# Reshaping a nanobody against an ImmA/IrrE family metallo-endopeptidase

The surface this nanobody covers is a leucine-rich stretch of helices and connecting loops near the C-terminal end of the target sequence. The target is an ImmA/IrrE family metallo-endopeptidase from the Terrabacteria group, or possibly one domain of it. Every complex described here is a computed model, and every binding outcome is a prediction rather than a measurement.

Target sequence: MREASEIELIWAENLPDGVLGATNGKQIWLSSKQFQTERRCTLTHELVHIELGHDGCQPVAVEKQVCVEAARRLITIDQLRTWLPWALSMEELAECLWVDEDTLKARLENLTAEELQELSTVLSD

Starting nanobody: QVQLQESGGGLVQPGGSLRLSCAASGTDFYLNLVGWYRQAPGKERELVASIFLNDRTNYAESVEGRFTISRDNVKNTLYLQMNSLKPEDTAMYYCRDTRHNSWGQGTQVTVSS

Modelled complex:
């Protein structure tokens, strides 16, 4: 069985200021001071770290890669096809997708050429 | 509702340049597929250029390399920079928001000696 399937989730009130989540590869600490949408995004972010074998602070470029991967997991192309035609703003689209705006921005800025073509077709109809 | 207002058209000599603007309200250009179309007398409207997420652009073959579409998401304004203008570029130019199927009233571009 994969070791990642035994990850322990711990709610914490004492994480350093500005820290929403952390992991040591086997445990994930999540700040109890964040809303449900943020918790979902933070958890996915930490799970990506674990899958990549990260066990400490990572360079900014690596953190950006993790954010993009988490965003791809949280927001599928099918969900974008469903909600993009109806949303009037980034905030409204993020609400529909049940993610924070940073996660949505990471997803939209990293669409593939194929995904961009698919979305442009939906908006053209 | 959605309002689109074009400006920047005029009379120009062949080889000249113009910059068209389209100010928008009631819609967020960043999330939309928006573009410029043109219609010459006796012809149907045709796509000139469009812009989408991540500044992905498409151009009609007749204008590629000469025209550049861009946008300012803070001002919610769409632009068309037209260089090396030719008489065949003479047309009424329209801004379009595909999401709302909305058009502006148009701005005339005339390229003539």
């Amino acid at each position: 069985m994969r070791e990642a399937s035994e990850i322990e989730l711990i709610w914490a009130e004492n994480l350093p200021d500005g820290v929403l989540g952390a992991t040591n590869g086997k445990q994930i600490w999540l700040s109890s001071k964040q809303f449900q949408t943020e918790r979902r995004c933070t958890l996915t972010h930490e799970l990506v770290h674990i899958e990549l074998g990260h066990d400490g602070c990572q360079p900014v470029a690596v953190e950006k890669q993790v954010c993009v991967e988490a965003a791809r997991r949280l927001i599928t192309i099918d969900q974008l096809r469903t909600w993009l035609p109806w949303a009037l703003s980034m905030e409204e689209l993020a609400e529909c997708l049940w993610v924070d705006e940073d996660t949505l921005k990471a997803r939209l800025e990293n669409l593939t050429a194929e995904e961009l073509q698919e979305l442009s077709t939906v908006l053209s109809d | 509702q959605v309002q689109l207002q074009e400006s920047g058209g005029g009379l120009v000599q062949p080889g000249g340049s113009l910059r068209l603007s389209c100010a928008a309200s009631g819609t967020d250009f960043y999330l939309n597929l928006v573009g410029w179309y043109r219609q010459a007398p006796g012809k149907e409207r045709e796509l000139v250029a469009s812009i989408f997420l991540n500044d992905r652009t498409n151009y009609a073959e007749s204008v590629e390399g000469r025209f550049t579409i861009s946008r300012d998401n803070v001002k919610n304004t769409l632009y068309l920079q037209m260089n090396s203008l030719k008489p065949e570029d003479t047309a009424m130019y329209y801004c379009r928001d595909t999401r709302h199927n909305s058009w502006g009233q148009g701005t005339q571009v005339t390229v003539s000696s």

Residues are numbered sequentially along each chain, without an antibody numbering scheme. Each trial makes substitutions in the binder and compares the result with the parent sequence, the best design up to that point.

## Trial 1: leucine 31 to methionine, arginine 56 to tyrosine, threonine 98 to leucine

Q: Binder Leu31 in CDR1 lies against target Leu84, Ser89 and Met90. Arg56 in CDR2 meets target Leu116, and Thr98 in CDR3 meets target Ser124. What happens when all three change?

A: Predicted binding is improved, and this becomes the parent sequence. Met31 and Leu98 keep the same partners, while Tyr56 adds target Gln117. More nonpolar contact may help, though no single substitution can be credited.

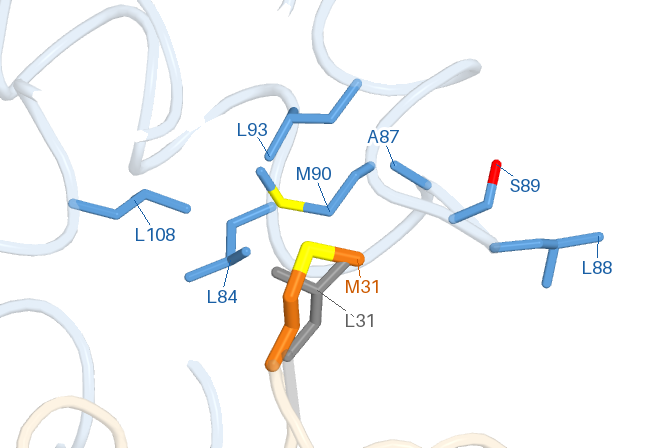
Leucine 31 to methionine near target Leu84, Ser89 and Met90, with the old side chain gray, the new one orange and target residues blue. Dashes in these pictures mark polar contacts in a single prediction; the text counts only contacts that most of the models share.

## Trial 2: leucine 98 to phenylalanine

Q: Binder Leu98 rests on target Ser124. How does an aromatic ring fare there?

A: Predicted affinity rises, so Phe98 is carried forward. It still touches target Ser124, which binder Leu33 now reaches too, and binder Arg99 gains a hydrogen bond to the target's Leu84 backbone. The broader side chain may help seat its neighbors.

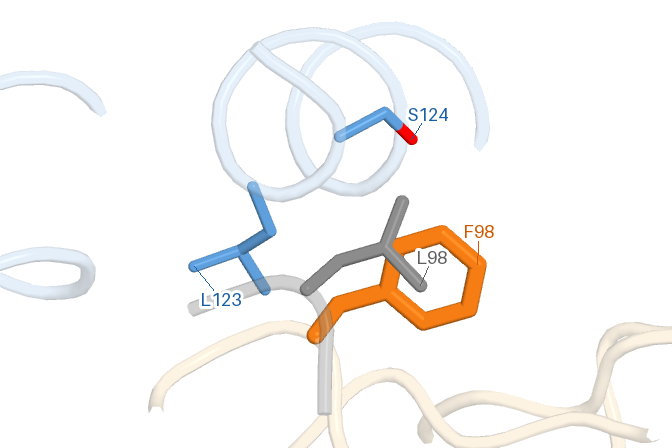
Leucine 98 to phenylalanine beside target Leu123 and Ser124.

## Trial 3: leucine 53 to glutamine

Q: Binder Leu53 in CDR2 only grazes target Leu108, Leu111 and Leu116. What does a polar amide do here?

A: The variant is predicted to bind far worse and is dropped. It cannot be placed reliably on the target. Among three leucines, an amide would probably give up water without finding hydrogen-bond partners.

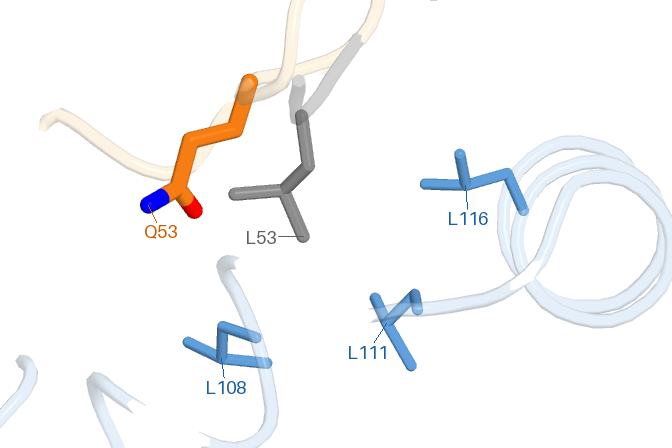
Leucine 53 to glutamine, overlaid on the parent pose near target Leu108, Leu111 and Leu116.

## Trial 4: tyrosine 56 to glutamine

Q: Binder Tyr56 lies across target Leu116 and Gln117. How does glutamine compare?

A: Predicted binding is reduced, and tyrosine stays. Gln56 retains only target Leu116, and binder Met31 loses a contact with target Leu108. A flat ring likely covers this helix face better than a flexible polar chain.

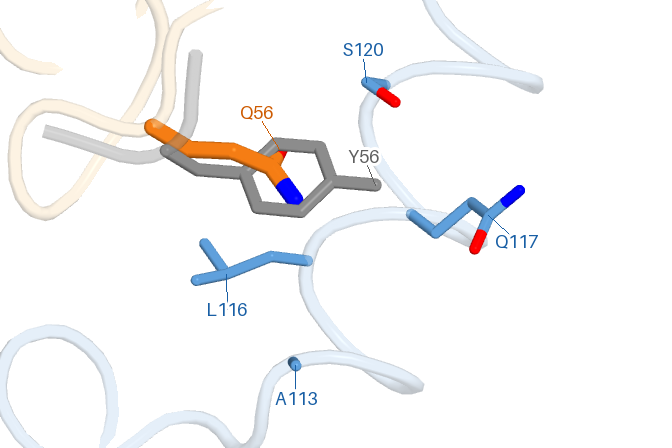
Tyrosine 56 to glutamine beside target Leu116 and Gln117.

## Trial 5: leucine 53 to lysine, tyrosine 56 to phenylalanine, phenylalanine 98 to methionine

Q: Binder Leu53 borders the target's leucine cluster, Tyr56 covers target Leu116 and Gln117, and Phe98 meets target Ser124. What follows from this combination?

A: Predicted affinity falls sharply, and the parent sequence stands. No dependable binding geometry emerges. A charged Lys53 among leucines is a plausible cause, but the other substitutions may contribute.

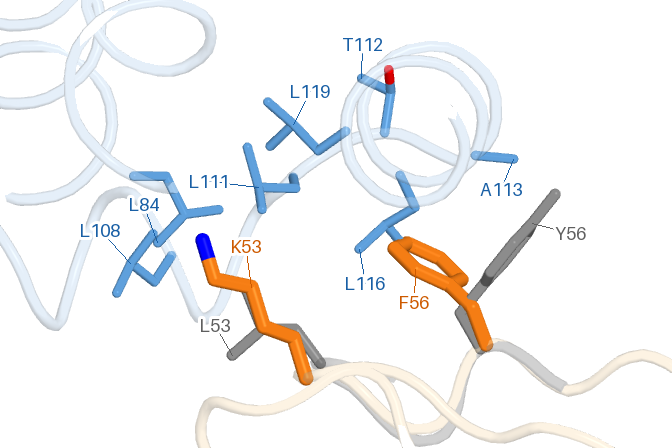
Tyrosine 56 to phenylalanine and leucine 53 to lysine, overlaid on the parent pose near target Leu108, Leu111 and Leu116.

## Trial 6: tyrosine 30 to lysine, phenylalanine 52 to lysine, arginine 99 to valine

Q: Binder Tyr30 touches target Met90, and Phe52 sits against target Leu116, Leu119, Ser120 and Leu123. Arg99 hydrogen-bonds to the target backbone at Leu84, Pro85 and Ala87. What is the effect of replacing them?

A: This design is predicted to bind much more weakly and is set aside. Its position on the target is uncertain. Lysines probably suit these greasy surfaces poorly, and valine's side chain cannot form hydrogen bonds.

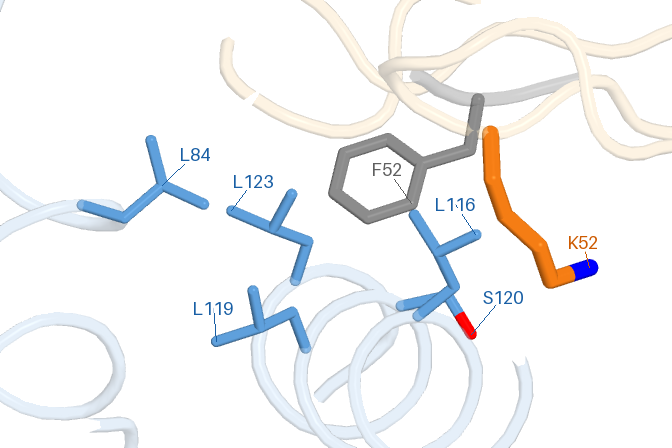
Phenylalanine 52 to lysine, overlaid on the parent pose near target Leu116, Leu119, Ser120 and Leu123.

## Trial 7: leucine 33 to tryptophan

Q: Binder Leu33 contacts target Ser120, Leu123 and Ser124. How does a larger hydrophobic residue fare?

A: Predicted binding is greatly reduced, so leucine remains. The model finds no convincing placement, perhaps because the double ring is too bulky to fit against this helix.

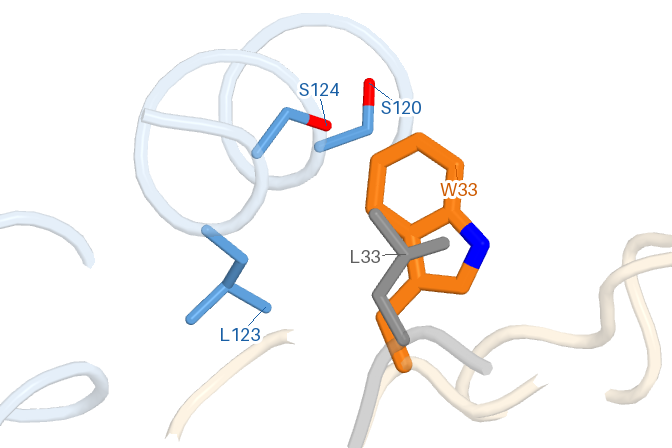
Leucine 33 to tryptophan beside target Ser120, Leu123 and Ser124.

## Trial 8: tyrosine 56 to threonine

Q: What happens when a short, branched residue replaces binder Tyr56 over target Leu116 and Gln117?

A: Predicted affinity falls steeply, and Tyr56 is kept. Thr56 only brushes target Leu116. Since the longer glutamine costs less, reach seems to matter here.

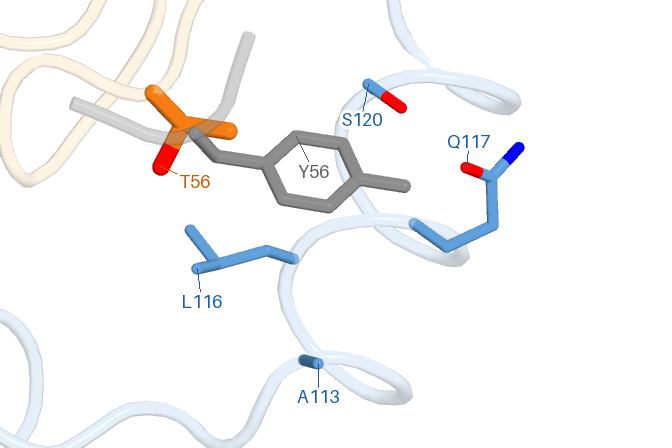
Tyrosine 56 to threonine beside target Leu116 and Gln117.

## Trial 9: leucine 53 to alanine, asparagine 54 to phenylalanine, phenylalanine 98 to isoleucine

Q: Binder Leu53 skims the target's leucines, Asn54 hydrogen-bonds to the backbone of target Leu108 and Glu109, and Phe98 touches target Ser124. How do these substitutions play out?

A: The variant is predicted to bind far worse and is discarded. The modeled complex is unreliable. Losing the Asn54 amide and shrinking two hydrophobic side chains could each play a part.

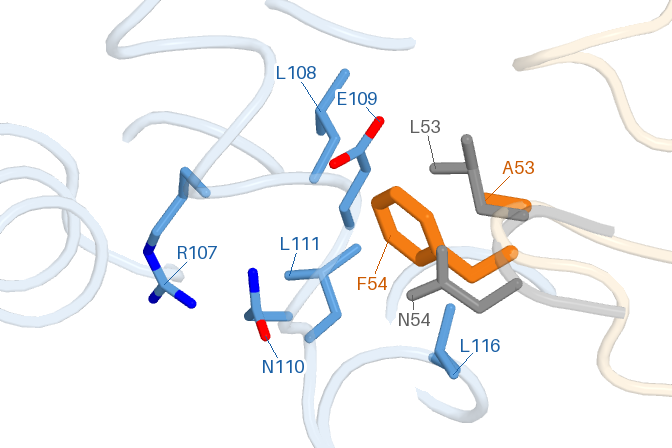
Asparagine 54 to phenylalanine and leucine 53 to alanine, overlaid on the parent pose near target Leu108, Glu109 and Leu111.

## Trial 10: leucine 53 to proline

Q: Binder Leu53 lightly touches target Leu108, Leu111 and Leu116. What does proline do in its place?

A: Predicted binding is severely reduced, leaving the parent sequence as it is. No trustworthy arrangement appears. Although nonpolar, proline restricts the backbone and may distort CDR2.

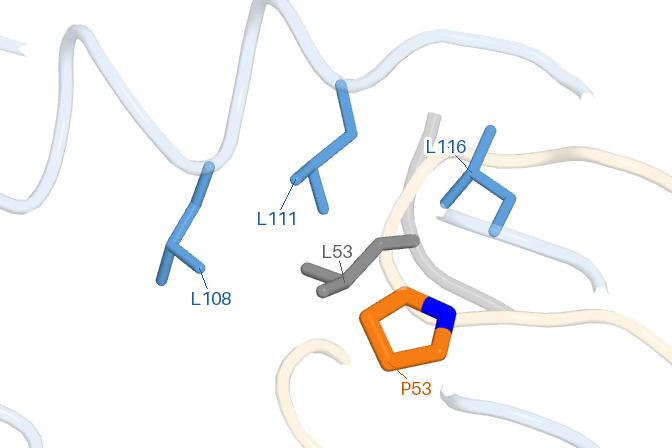
Leucine 53 to proline, overlaid on the parent pose near target Leu108, Leu111 and Leu116.

## Trial 11: arginine 99 to asparagine

Q: Binder Arg99 hydrogen-bonds to the target backbone at Leu84, Pro85 and Ala87. How does a shorter, neutral side chain compare?

A: The design is predicted to bind more tightly and becomes the parent sequence. Asn99 keeps only the bond to target Leu84 and adds contact with target Leu123. Binder Thr27 and Asp28 now hydrogen-bond to the backbone of target Leu88, while binder Met31 and Leu33 shed some contacts. The smaller residue may let CDR1 settle against the target loop.

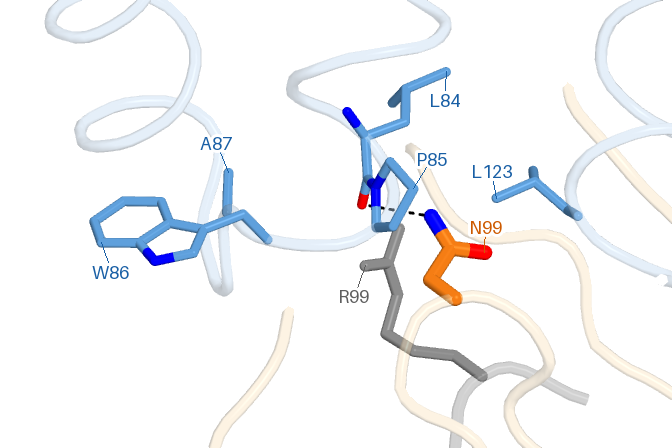
Arginine 99 to asparagine near target Leu84, Pro85, Ala87 and Leu123.

## Trial 12: methionine 31 to phenylalanine, phenylalanine 52 to histidine, asparagine 99 to aspartate

Q: Binder Met31 touches target Ala87 through Met90, plus Leu93. Phe52 covers target Leu116, Leu119 and Leu123, and Asn99 bonds to the target's Leu84 backbone. What results from changing all three?

A: Predicted affinity falls a long way, and none is adopted. The binder's placement is unresolved. Histidine may be too polar for the leucines, and aspartate cannot normally donate a hydrogen bond to a backbone carbonyl.

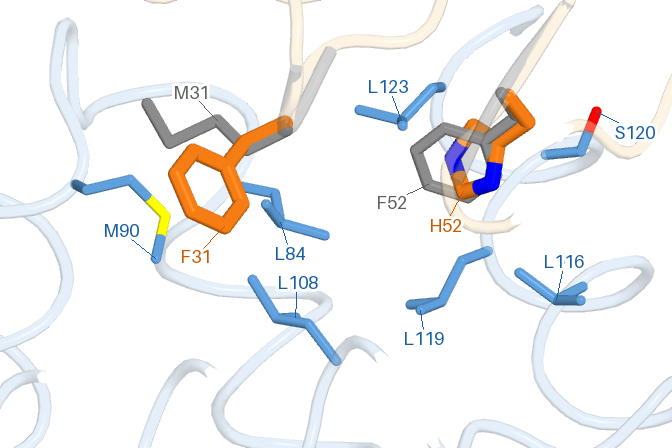
Methionine 31 to phenylalanine and phenylalanine 52 to histidine, overlaid on the parent pose near target Met90, Leu119 and Leu123.

## Trial 13: threonine 27 to valine, leucine 33 to aspartate, leucine 53 to isoleucine

Q: Binder Thr27 hydrogen-bonds to the target's Leu88 backbone, Leu33 meets target Ser120 and Leu123, and Leu53 touches target Leu108. How does this set fare?

A: It is predicted to bind much worse and is not kept. No credible complex forms in the model. Burying Asp33 beside target Leu123 is probably costly, and Val27 lacks threonine's hydroxyl.

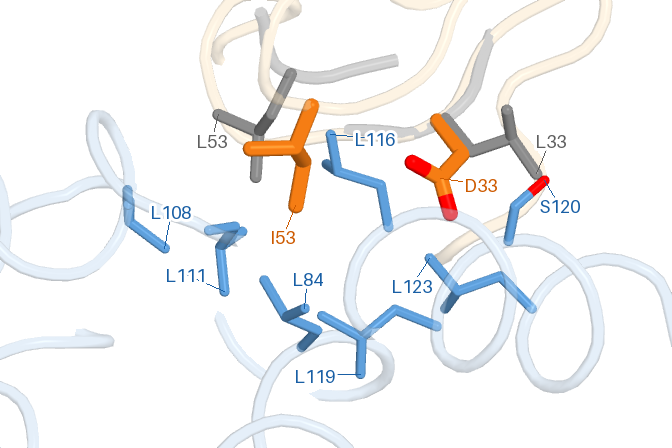
Leucine 53 to isoleucine and leucine 33 to aspartate, overlaid on the parent pose near target Leu108, Ser120 and Leu123.

## Trial 14: glycine 26 to serine

Q: Binder Gly26 in CDR1 has only slight contact with target Leu88. What does adding a small side chain do?

A: Predicted binding is strongly reduced, so glycine stays. Ser26 has no consistent target partner, and binder Tyr30 loses target Met90. The loop may shift, but the contacts do not explain so large a drop.

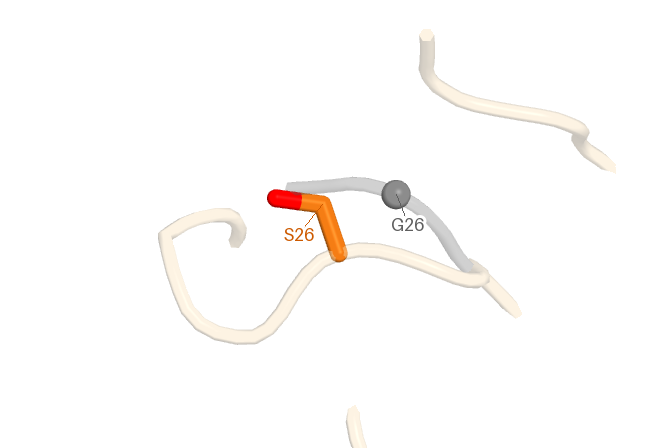
Glycine 26 to serine, with the parent overlaid on the new pose and no target residue close enough to draw.

## Trial 15: methionine 31 to phenylalanine, leucine 33 to valine, asparagine 99 to lysine

Q: Binder Met31 lies along the target's Ala87 to Met90 stretch, Leu33 meets target Ser120 and Leu123, and Asn99 bonds to target Leu84. What do these replacements bring?

A: Predicted affinity falls, and the parent sequence holds. Val33 keeps the same partners, Phe31 trades target Leu88 for Leu84, and Lys99 bonds to the backbone of target Leu84 and Ala87. Binder Thr27 and Asp28 lose their bonds to target Leu88, which may outweigh the gains.

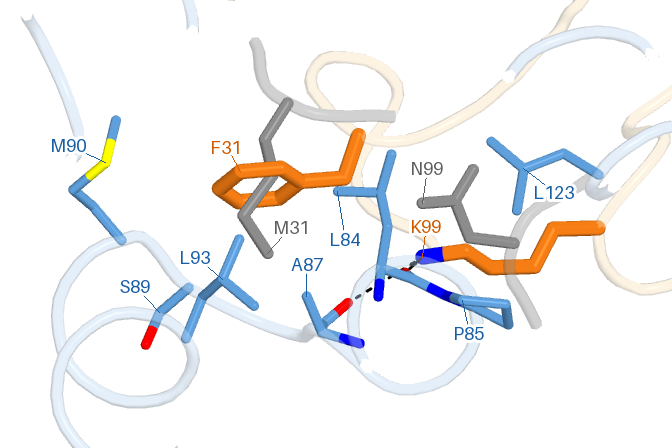
Methionine 31 to phenylalanine and asparagine 99 to lysine near target Leu84, Ala87 and Met90.

## Trial 16: glycine 26 to leucine, threonine 27 to isoleucine, leucine 33 to valine

Q: Binder Gly26 grazes target Leu88, Thr27 bonds to its backbone, and Leu33 contacts target Ser120 and Leu123. What happens with aliphatic replacements at all three?

A: The variant is predicted to bind more weakly and is dropped. Leu26 and Ile27 hardly reach target Leu88, Val33 keeps its partners, and binder Phe98 loses target Leu123. The missing Thr27 hydrogen bond may be responsible. The drop is smaller than with Ser26 alone, so bulk at position 26 is no simple explanation.

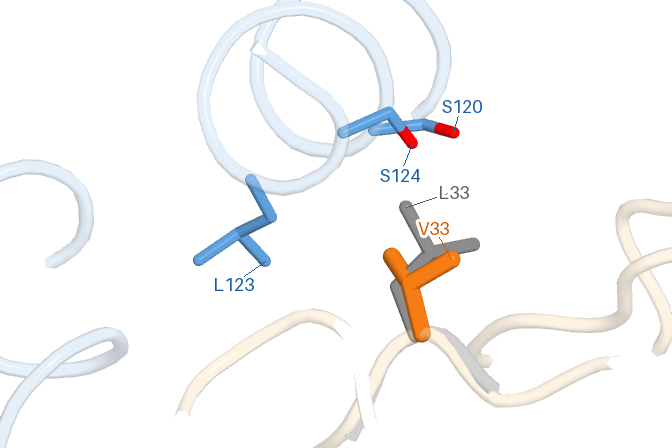
Leucine 33 to valine beside target Ser120, Leu123 and Ser124.

## Trial 17: leucine 53 to valine

Q: Binder Leu53 rests against target Leu108. How does a smaller branched residue compare?

A: Predicted binding is essentially unchanged, and Leu53 is retained. Val53 lightly touches target Leu108, Leu111 and Leu116, while binder Asn54 gains a bond to the target's Glu109 backbone. Unlike glutamine or proline, valine probably preserves both nonpolar character and loop shape.

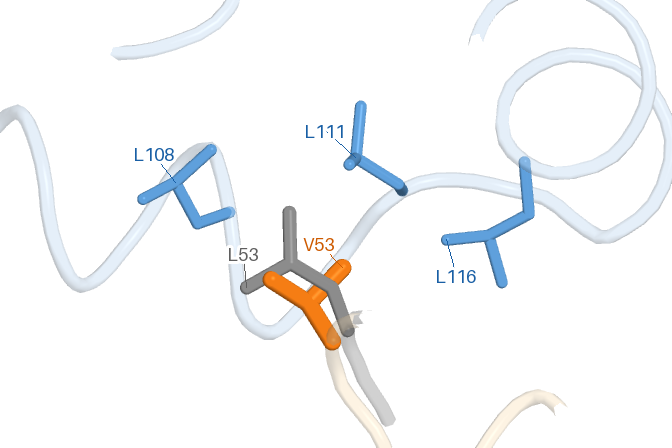
Leucine 53 to valine near target Leu108, Leu111 and Leu116.

## Trial 18: leucine 33 to isoleucine, phenylalanine 98 to threonine, asparagine 99 to arginine

Q: Binder Leu33 touches target Ser120 and Leu123, Phe98 covers target Leu123 and Ser124, and Asn99 bonds to target Leu84. What follows when positions 98 and 99 revert to their starting residues alongside Ile33?

A: Predicted affinity falls markedly, and the parent sequence is kept. Ile33 holds the same partners, but Thr98 scarcely meets the helix. Arg99 regains its backbone bonds while binder Thr27 and Asp28 lose target Leu88. Undoing two earlier gains likely explains much of the drop.

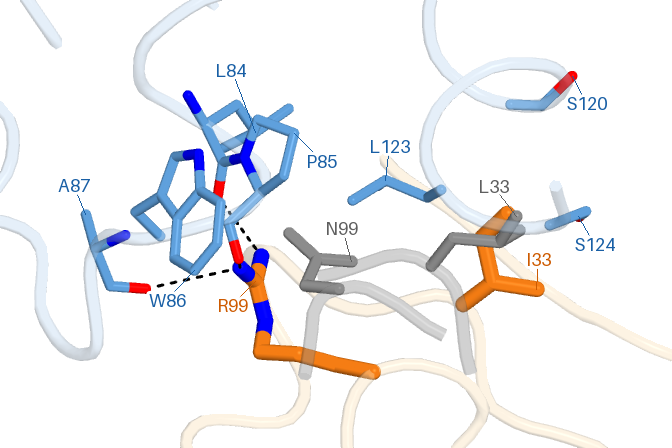
Asparagine 99 to arginine and leucine 33 to isoleucine near target Leu84, Pro85, Ala87 and Leu123.

## The final design

The best design comes from trial 11 and carries leucine 31 to methionine, arginine 56 to tyrosine, threonine 98 to phenylalanine and arginine 99 to asparagine. It is predicted to bind far better than the starting nanobody, with a confidently modeled interface.

Final nanobody: QVQLQESGGGLVQPGGSLRLSCAASGTDFYMNLVGWYRQAPGKERELVASIFLNDYTNYAESVEGRFTISRDNVKNTLYLQMNSLKPEDTAMYYCRDFNHNSWGQGTQVTVSS

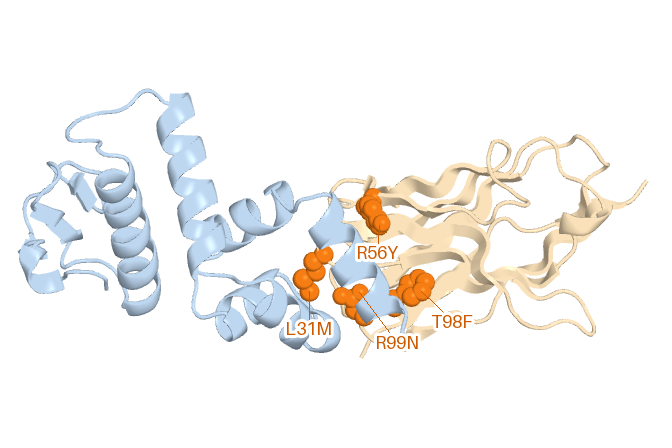
The whole final complex, with the target pale blue, the binder pale orange and side chains that differ from the start as orange spheres.

## What this target wants from a binder

Along the target helix from Leu116 to Ser124, the predictions favor aromatic rings at binder positions 56 and 98, with Phe52 and a medium aliphatic residue at 33 covering the helix's leucines. Near target Leu108, they favor leucine or valine at binder position 53, beside the backbone-bonding Asn54.

Around the target loop, the favored design places binder Tyr30 and Met31 against target Met90, and Thr27, Asp28 and His100 in hydrogen bonds with the target backbone. A compact Asn99 appears to permit the bonds to target Leu88, which are absent with arginine or lysine. Support for binder positions 27, 30, 31, 52 and 54 comes only from contacts and combined substitutions, and 28 and 100 are never varied.

The predictions argue against serine at binder position 26, tryptophan at 33, glutamine or proline at 53, and glutamine or threonine at 56. Less directly, they also disfavor charged side chains facing the target's leucines.